Q: The target is a Hedgehog/Intein (Hint) domain-containing protein from Paracoccus.

Target sequence: MPCFTAGVRLLTAKGQRPVEKIAVGDLVETADNGLQPVRWVGSRTLDAVDLAAAPELRPIRIARGALGDGLPKRDIMVSPQHRMLVRSAIAQRMFGADEVLVAAKHLVGLAGVSVADDVTEVTYLHLLFDRHEVVFAEGARSETLYVGAEALRSVGEAARAEILALFPQLAQGADTAGARMFLTGRQGRDLAAQHAGVALQ

Starting nanobody, numbered sequentially along the chain: QVQLVESGGGLVQPRGSLRLSCAASGFTSNIFRMSWYRQAPGKEREMVSTIFIIEDIINYSDSVKGRFTISRDNAKNTVYLHMNSLKPEDTAVYYCNAKLDSDSPWGQGTQVTVSS

The predicted pose of the binder on its target:
């Protein structure tokens, strides 16, 4: 599930704000649609017992500058499935799109992107908008919660009920468009391999 | 109030089998994880097996791998521990633990005794 970790700052109408302090109705800057109001917020905390028992749930650390152009401006951590926007001439040649969304776990292999094995507790937060949006996390472009069948299965039963109350059309399998092309795991790892030692952009 | 009720403990011969059950009730938020722990006399409580409900991720301690199997019945909100090839070293009180948003309730435990 795409999640920011607590402490990551998003650009909002009121400037940079930690994601855990963003509430329903707050206006967040999006790359494609200007300021957009948050419709729903979910969170989950994993403790040391959880992270030891399920290492695959550990966050991905993206170091300052790891995505090119000095971005992100500070280290961030996101969930493994959280897609970061990657802009690249290599992506254009490989996939026909110069801006793609890639799950953070498939960017492990780029300098500065790693599993955060040192974390003993993490709070994951996800934000839902009317559309799939790209927001600015410490200046780096990254996805918000993608509203589709997979997202509804991944939030747990209580959260699924809340989301369906807000968006009843999702119970009928209504499509939502992704903000960019989603790379598969193979495509993302291939892209990361092509950028080994070569800066993104 | 969240309540966890363990059952299925008892006296069993070495190399025998038992099935423990943990039934959860009274919860209003997601259960993210269900775990079995055990505590032998004079020892600290140790993890035996864990299941992450949403991700369906299963973990076992090294001492029980290949002998114990954790499973669940979502319709009954029940987690099972299938214990096979039991050894005297498995003698303990077995506890169920759940993880919700901010709460980690425990059951009262069920005794398992493996004797020759």

The structures and outcomes discussed here are a model's predictions, and none has been verified by experiment.

What does E55->T do in the nanobody's CDR2?

A: E55 forms a salt bridge with the target's R44 and rests against its L57. The mutant is predicted to bind far more weakly than the starting design, which remains the template. No reliable bound arrangement emerges. Threonine is short and uncharged, so losing the partner for R44 is the likely cause.

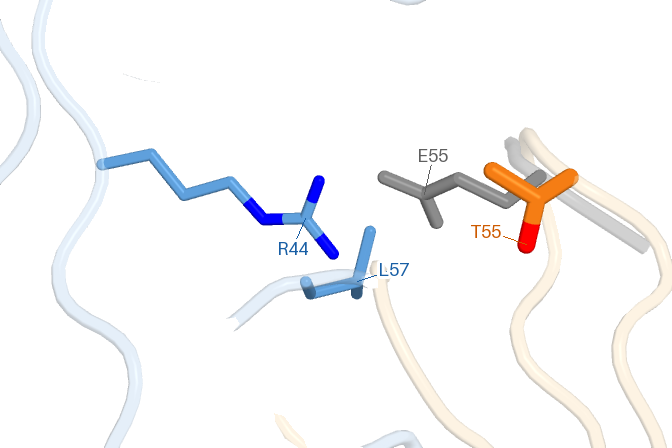
E55->T laid onto the template's pose near R44 and L57, with the old side chain gray, the new one orange and target residues blue. Dashes in these pictures mark polar contacts in a single prediction; the text follows the consensus of the predictions, so the two can differ.

Q: What about N30->S, in CDR1?

A: N30 hydrogen-bonds to the target's backbone at V155, E157 and A158, and lies against G156. Predicted binding is essentially unchanged, and the template keeps N30. Serine loses the V155 bond but retains the other contacts, suggesting that a smaller polar group can serve this helical stretch.

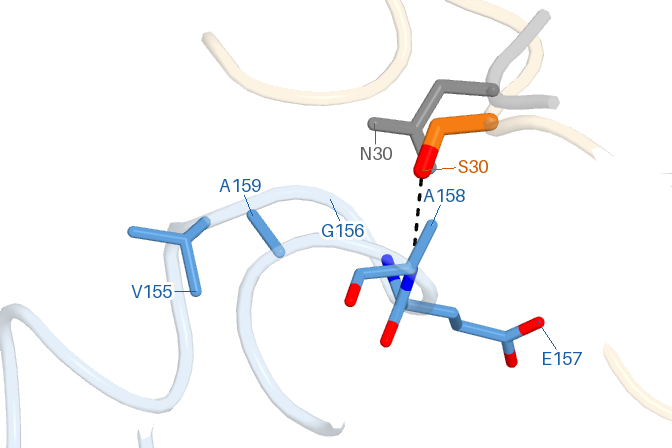
N30->S beside target residues V155 through A159.

Q: And I54->Y, in CDR2?

A: I54 sits against the target's S154 and G156. The predicted effect is neutral, so I54 stays. Tyrosine adds contact with V155, while the nanobody's S29 and F32 reach the target's A158 and L46, respectively. However, its N30 loses the bond to A158, so gains and losses may cancel.

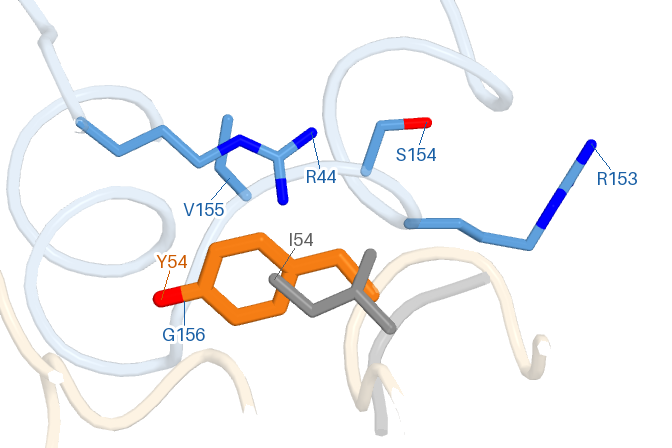
I54->Y with target residues R44 and R153 through G156.

Q: How does I57->L fare in the same loop?

A: The nanobody's I57 touches the target's A54, E56 and L57. With leucine, it is predicted to bind much more weakly, and the model finds no convincing placement. Leucine branches farther from the backbone and may fit differently, but the contacts don't explain so large a loss.

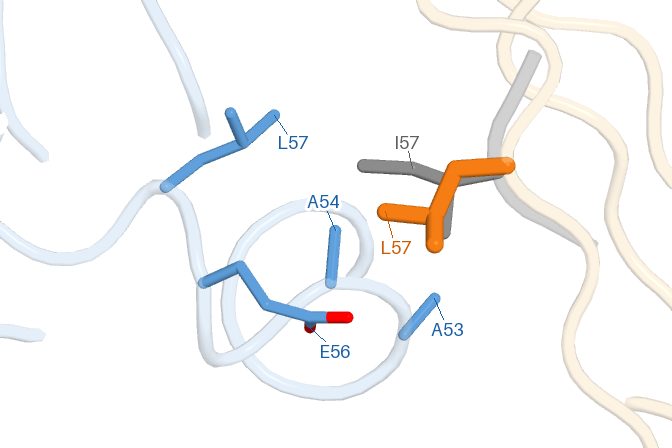
I57->L near the target's A53, A54, E56 and L57.

Q: What happens with F52->E, also in CDR2?

A: The ring of F52 lies against the target's D50, A53, A54 and L57. The predicted effect is strongly negative, with no dependable complex to inspect. Glutamate would bring a negative charge next to D50 and a nonpolar patch, probably a poor match for both.

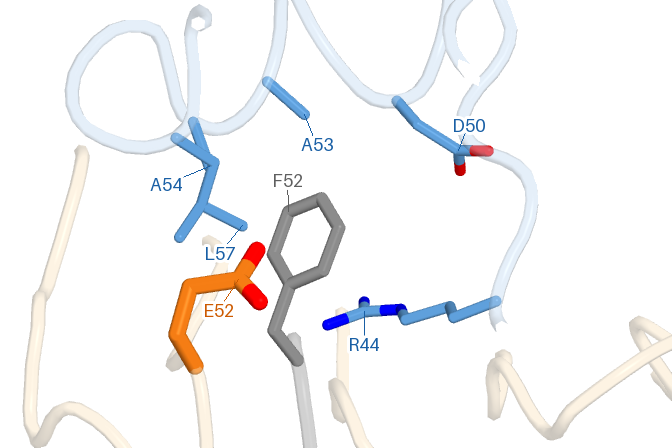
F52->E among target residues R44, D50, A53, A54 and L57.

Q: And F52->L?

A: This replaces the same ring against D50 and its nonpolar neighbours. The mutant is predicted to bind more tightly and becomes the template. Leucine touches only D50, and the nanobody's I57 loses the target's E56 and L57. Meanwhile, R33 in CDR1 gains a salt bridge to the target's D47 and contact with V49. A smaller nonpolar side chain may let the nanobody settle closer to the aspartates.

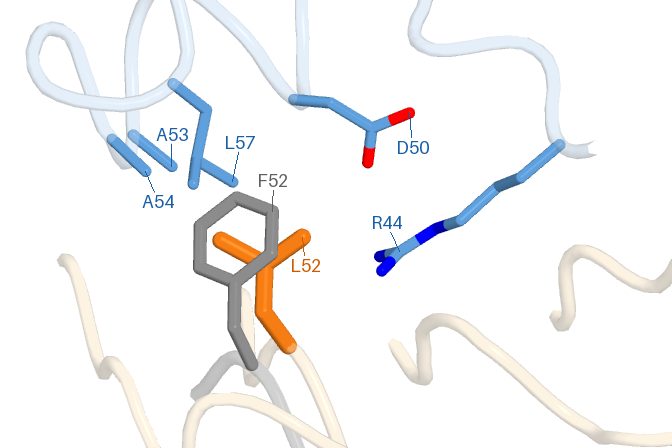
F52->L among target residues R44, D50, A53, A54 and L57.

Q: With L52 in place, what does R33->K do?

A: R33 now pairs with the target's D47 and D50 and touches V49. Binding is predicted to be far weaker with lysine. Both salt bridges survive, but the V49 contact goes. The nanobody's K99 also loses its links to the target's T45 and D47, and its I54 leaves G156, although N30 gains a backbone bond to A159. Arginine's broad, flat tip may hold the surrounding contacts in a way that charge alone cannot.

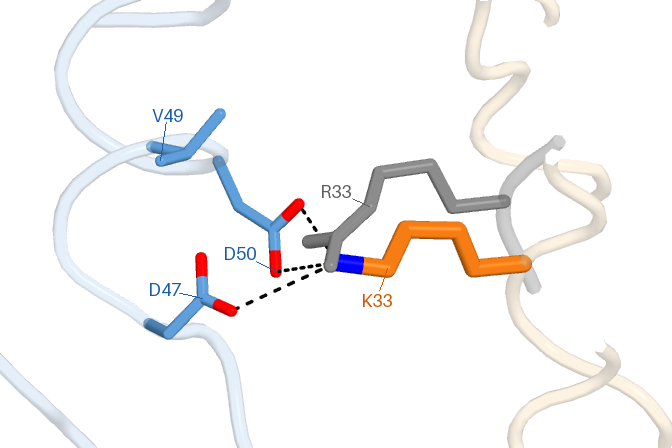
R33->K beside the target's D47, V49 and D50.

Q: What about K99->R, in CDR3?

A: K99 forms salt bridges with the target's D47 and D50 and a hydrogen bond to the T45 backbone. The predicted effect is negative. Arginine only grazes those three residues, so lysine's compact tip seems to fit the space better.

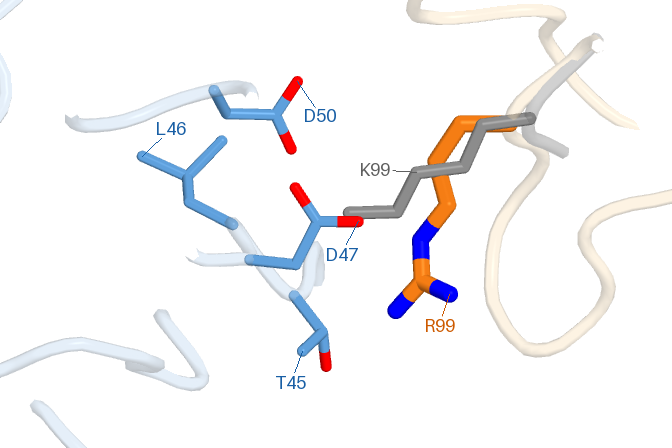
K99->R with target residues T45, L46, D47 and D50.

Q: How does E55->I turn out?

A: In the template, E55 still pairs with the target's R44 and touches its L57. This mutant is predicted to bind much more weakly. Isoleucine keeps the L57 contact but cannot form the salt bridge, and the nanobody's N30 loses its bond to the target's V155. Nonpolar contact apparently cannot replace the charge pair.

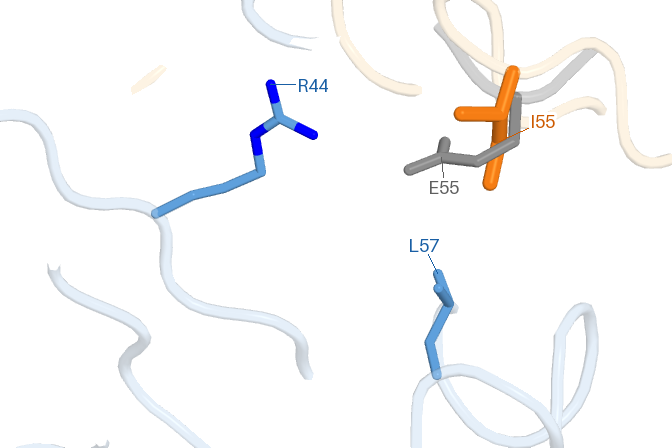
E55->I near the target's R44 and L57.

Q: And E55->R?

A: This reverses the charge facing the target's R44. The predicted effect is again heavily negative, and no credible binding arrangement appears. Besides removing the salt bridge, it would put two positive side chains together, where they probably repel.

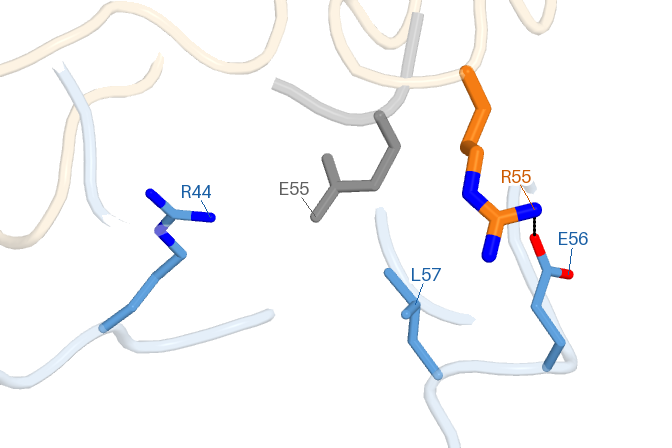
E55->R near the target's R44, E56 and L57.

Q: What comes of K99->F?

A: It removes the amine that links the nanobody to the target's T45, D47 and D50. Much weaker binding is predicted. Phenylalanine just brushes T45, and its ring offers the aspartates neither a charge nor a hydrogen bond, which likely accounts for the drop.

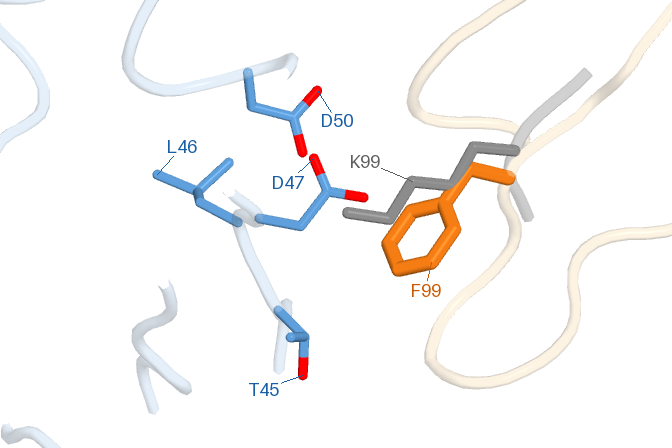
K99->F with target residues T45, L46, D47 and D50.

Q: What about L52->N?

A: The nanobody's L52 rests against the target's D50. With asparagine, it is predicted to bind more weakly. The new side chain hydrogen-bonds to the target's R44 instead, while the nanobody's I54 shifts from G156 to R44. That bond apparently does not repay the lost packing, consistent with a preference for nonpolar residues here.

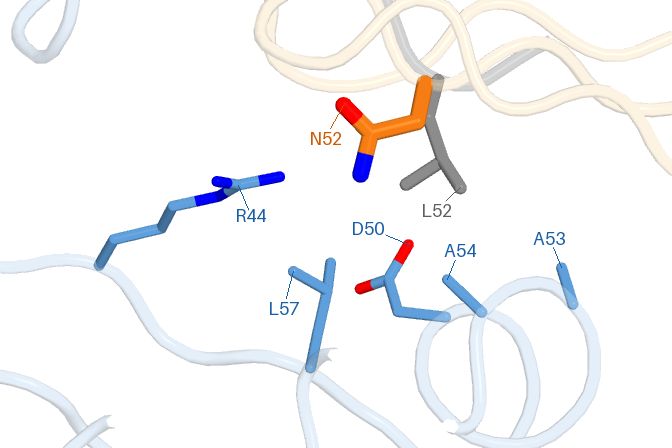
L52->N among target residues R44, D50, A53, A54 and L57.

Q: How does R33->Q compare with the template?

A: It replaces the arginine that bridges the target's D47 and D50 and touches V49. The predicted effect is severely negative, and the model cannot place the nanobody with confidence. Glutamine lacks both arginine's charge and its reach, and the lysine result suggests that more than charge matters.

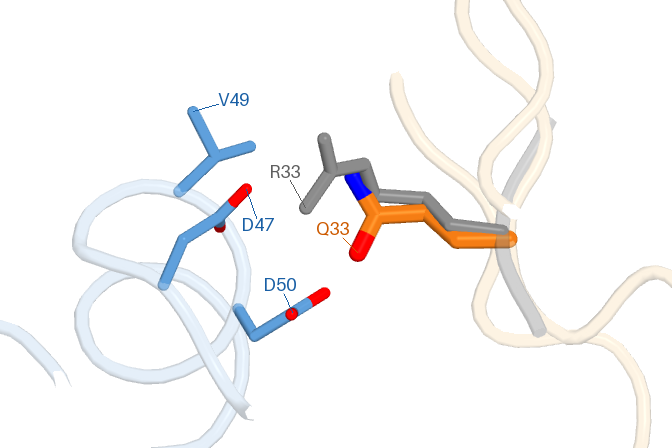
R33->Q laid onto the template's pose beside the target's D47, V49 and D50.

Q: What does I57->N do?

A: Since F52->L, the nanobody's I57 touches only the target's A54. The predicted effect is positive, and N57 joins the template. Asparagine hydrogen-bonds to the target's E56 and A53 backbone while lying against A53 and A54. The nanobody's N30 also gains packing with A158. The amide probably helps by satisfying polar groups that neither isoleucine nor leucine can bond with.

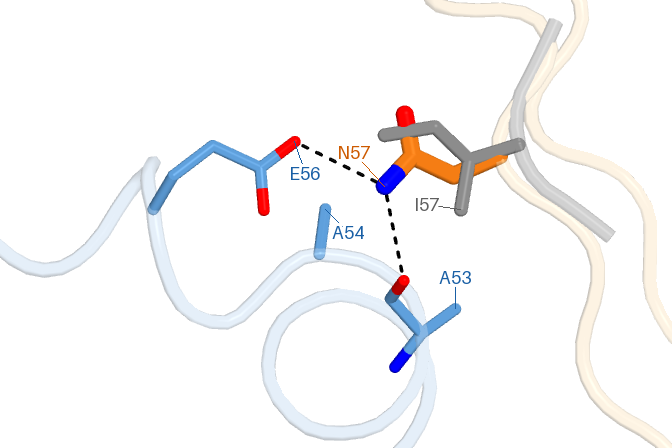
I57->N beside the target's A53, A54 and E56.

Q: And N59->L, farther along CDR2?

A: N59 touches the target's A53, though it no longer makes the backbone hydrogen bond it had in the starting design. The mutant is predicted to bind more tightly, so L59 is carried forward. Leucine covers both A52 and A53 on the target's helix, and their methyl groups plausibly suit a nonpolar partner.

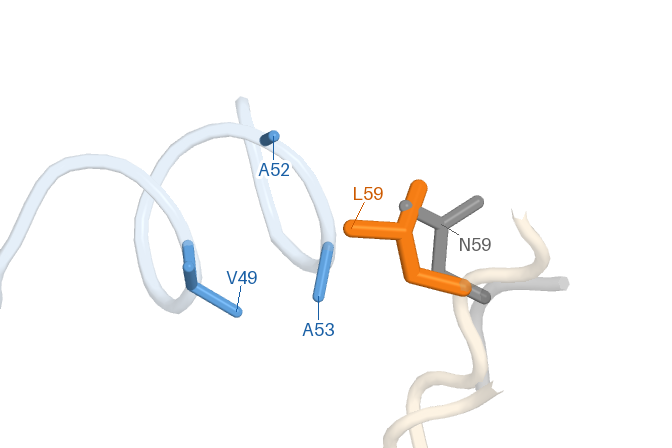
N59->L near the target's V49, A52 and A53.

Q: What happens with E55->Y?

A: E55 has kept its salt bridge with the target's R44 and its contact with L57. The predicted effect is negative. Tyrosine retains L57 but loses the bridge, and the nanobody's N30 loses its hold on the target's V155 and A158. The nanobody's F32 gains contacts with L46 and D50, which may soften the loss, though the changed template complicates comparison with the earlier mutants at this position.

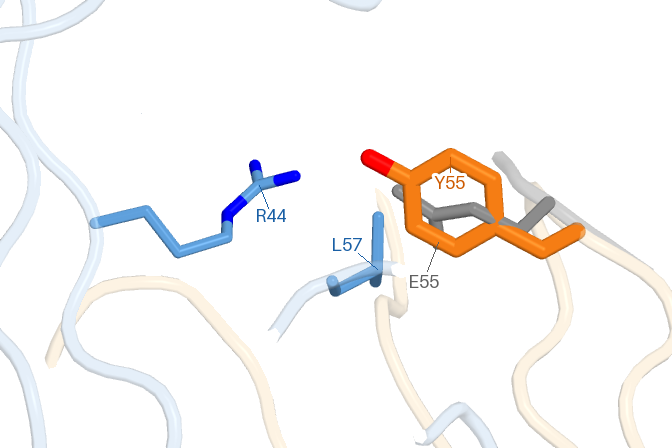
E55->Y near the target's R44 and L57.

Q: Which design comes out best overall?

A: The one with F52->L + I57->N + N59->L. It is predicted to bind far more tightly than the starting nanobody, and its interface is modelled with confidence.

Final sequence: QVQLVESGGGLVQPRGSLRLSCAASGFTSNIFRMSWYRQAPGKEREMVSTILIIEDNILYSDSVKGRFTISRDNAKNTVYLHMNSLKPEDTAVYYCNAKLDSDSPWGQGTQVTVSS

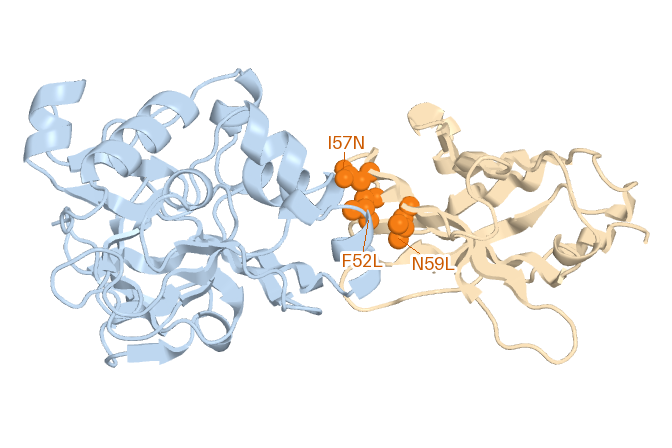
The final complex, with the target pale blue, the nanobody pale orange and the side chains that differ from the start as orange spheres.

Q: What does this target want from a binder?

A: The predictions favor three charged anchors on the nanobody: E55 facing the target's R44, and R33 and K99 sharing its D47 and D50. Every replacement tried at these positions weakens predicted binding, even swaps between lysine and arginine, so shape appears to matter along with charge.

Along the target's helix from D50 to E56, the predictions favor a medium-sized nonpolar residue at nanobody position 52, a short amide at 57 and a nonpolar residue at 59 to cover the alanines. The contacts with the target's S154 to A158 look more forgiving, accepting asparagine or serine at nanobody position 30 and isoleucine or tyrosine at 54.

The changes to avoid, according to the model, are removing or reshaping a charged anchor, placing like charges together, making position 52 polar, and assuming that leucine can stand in for isoleucine at 57.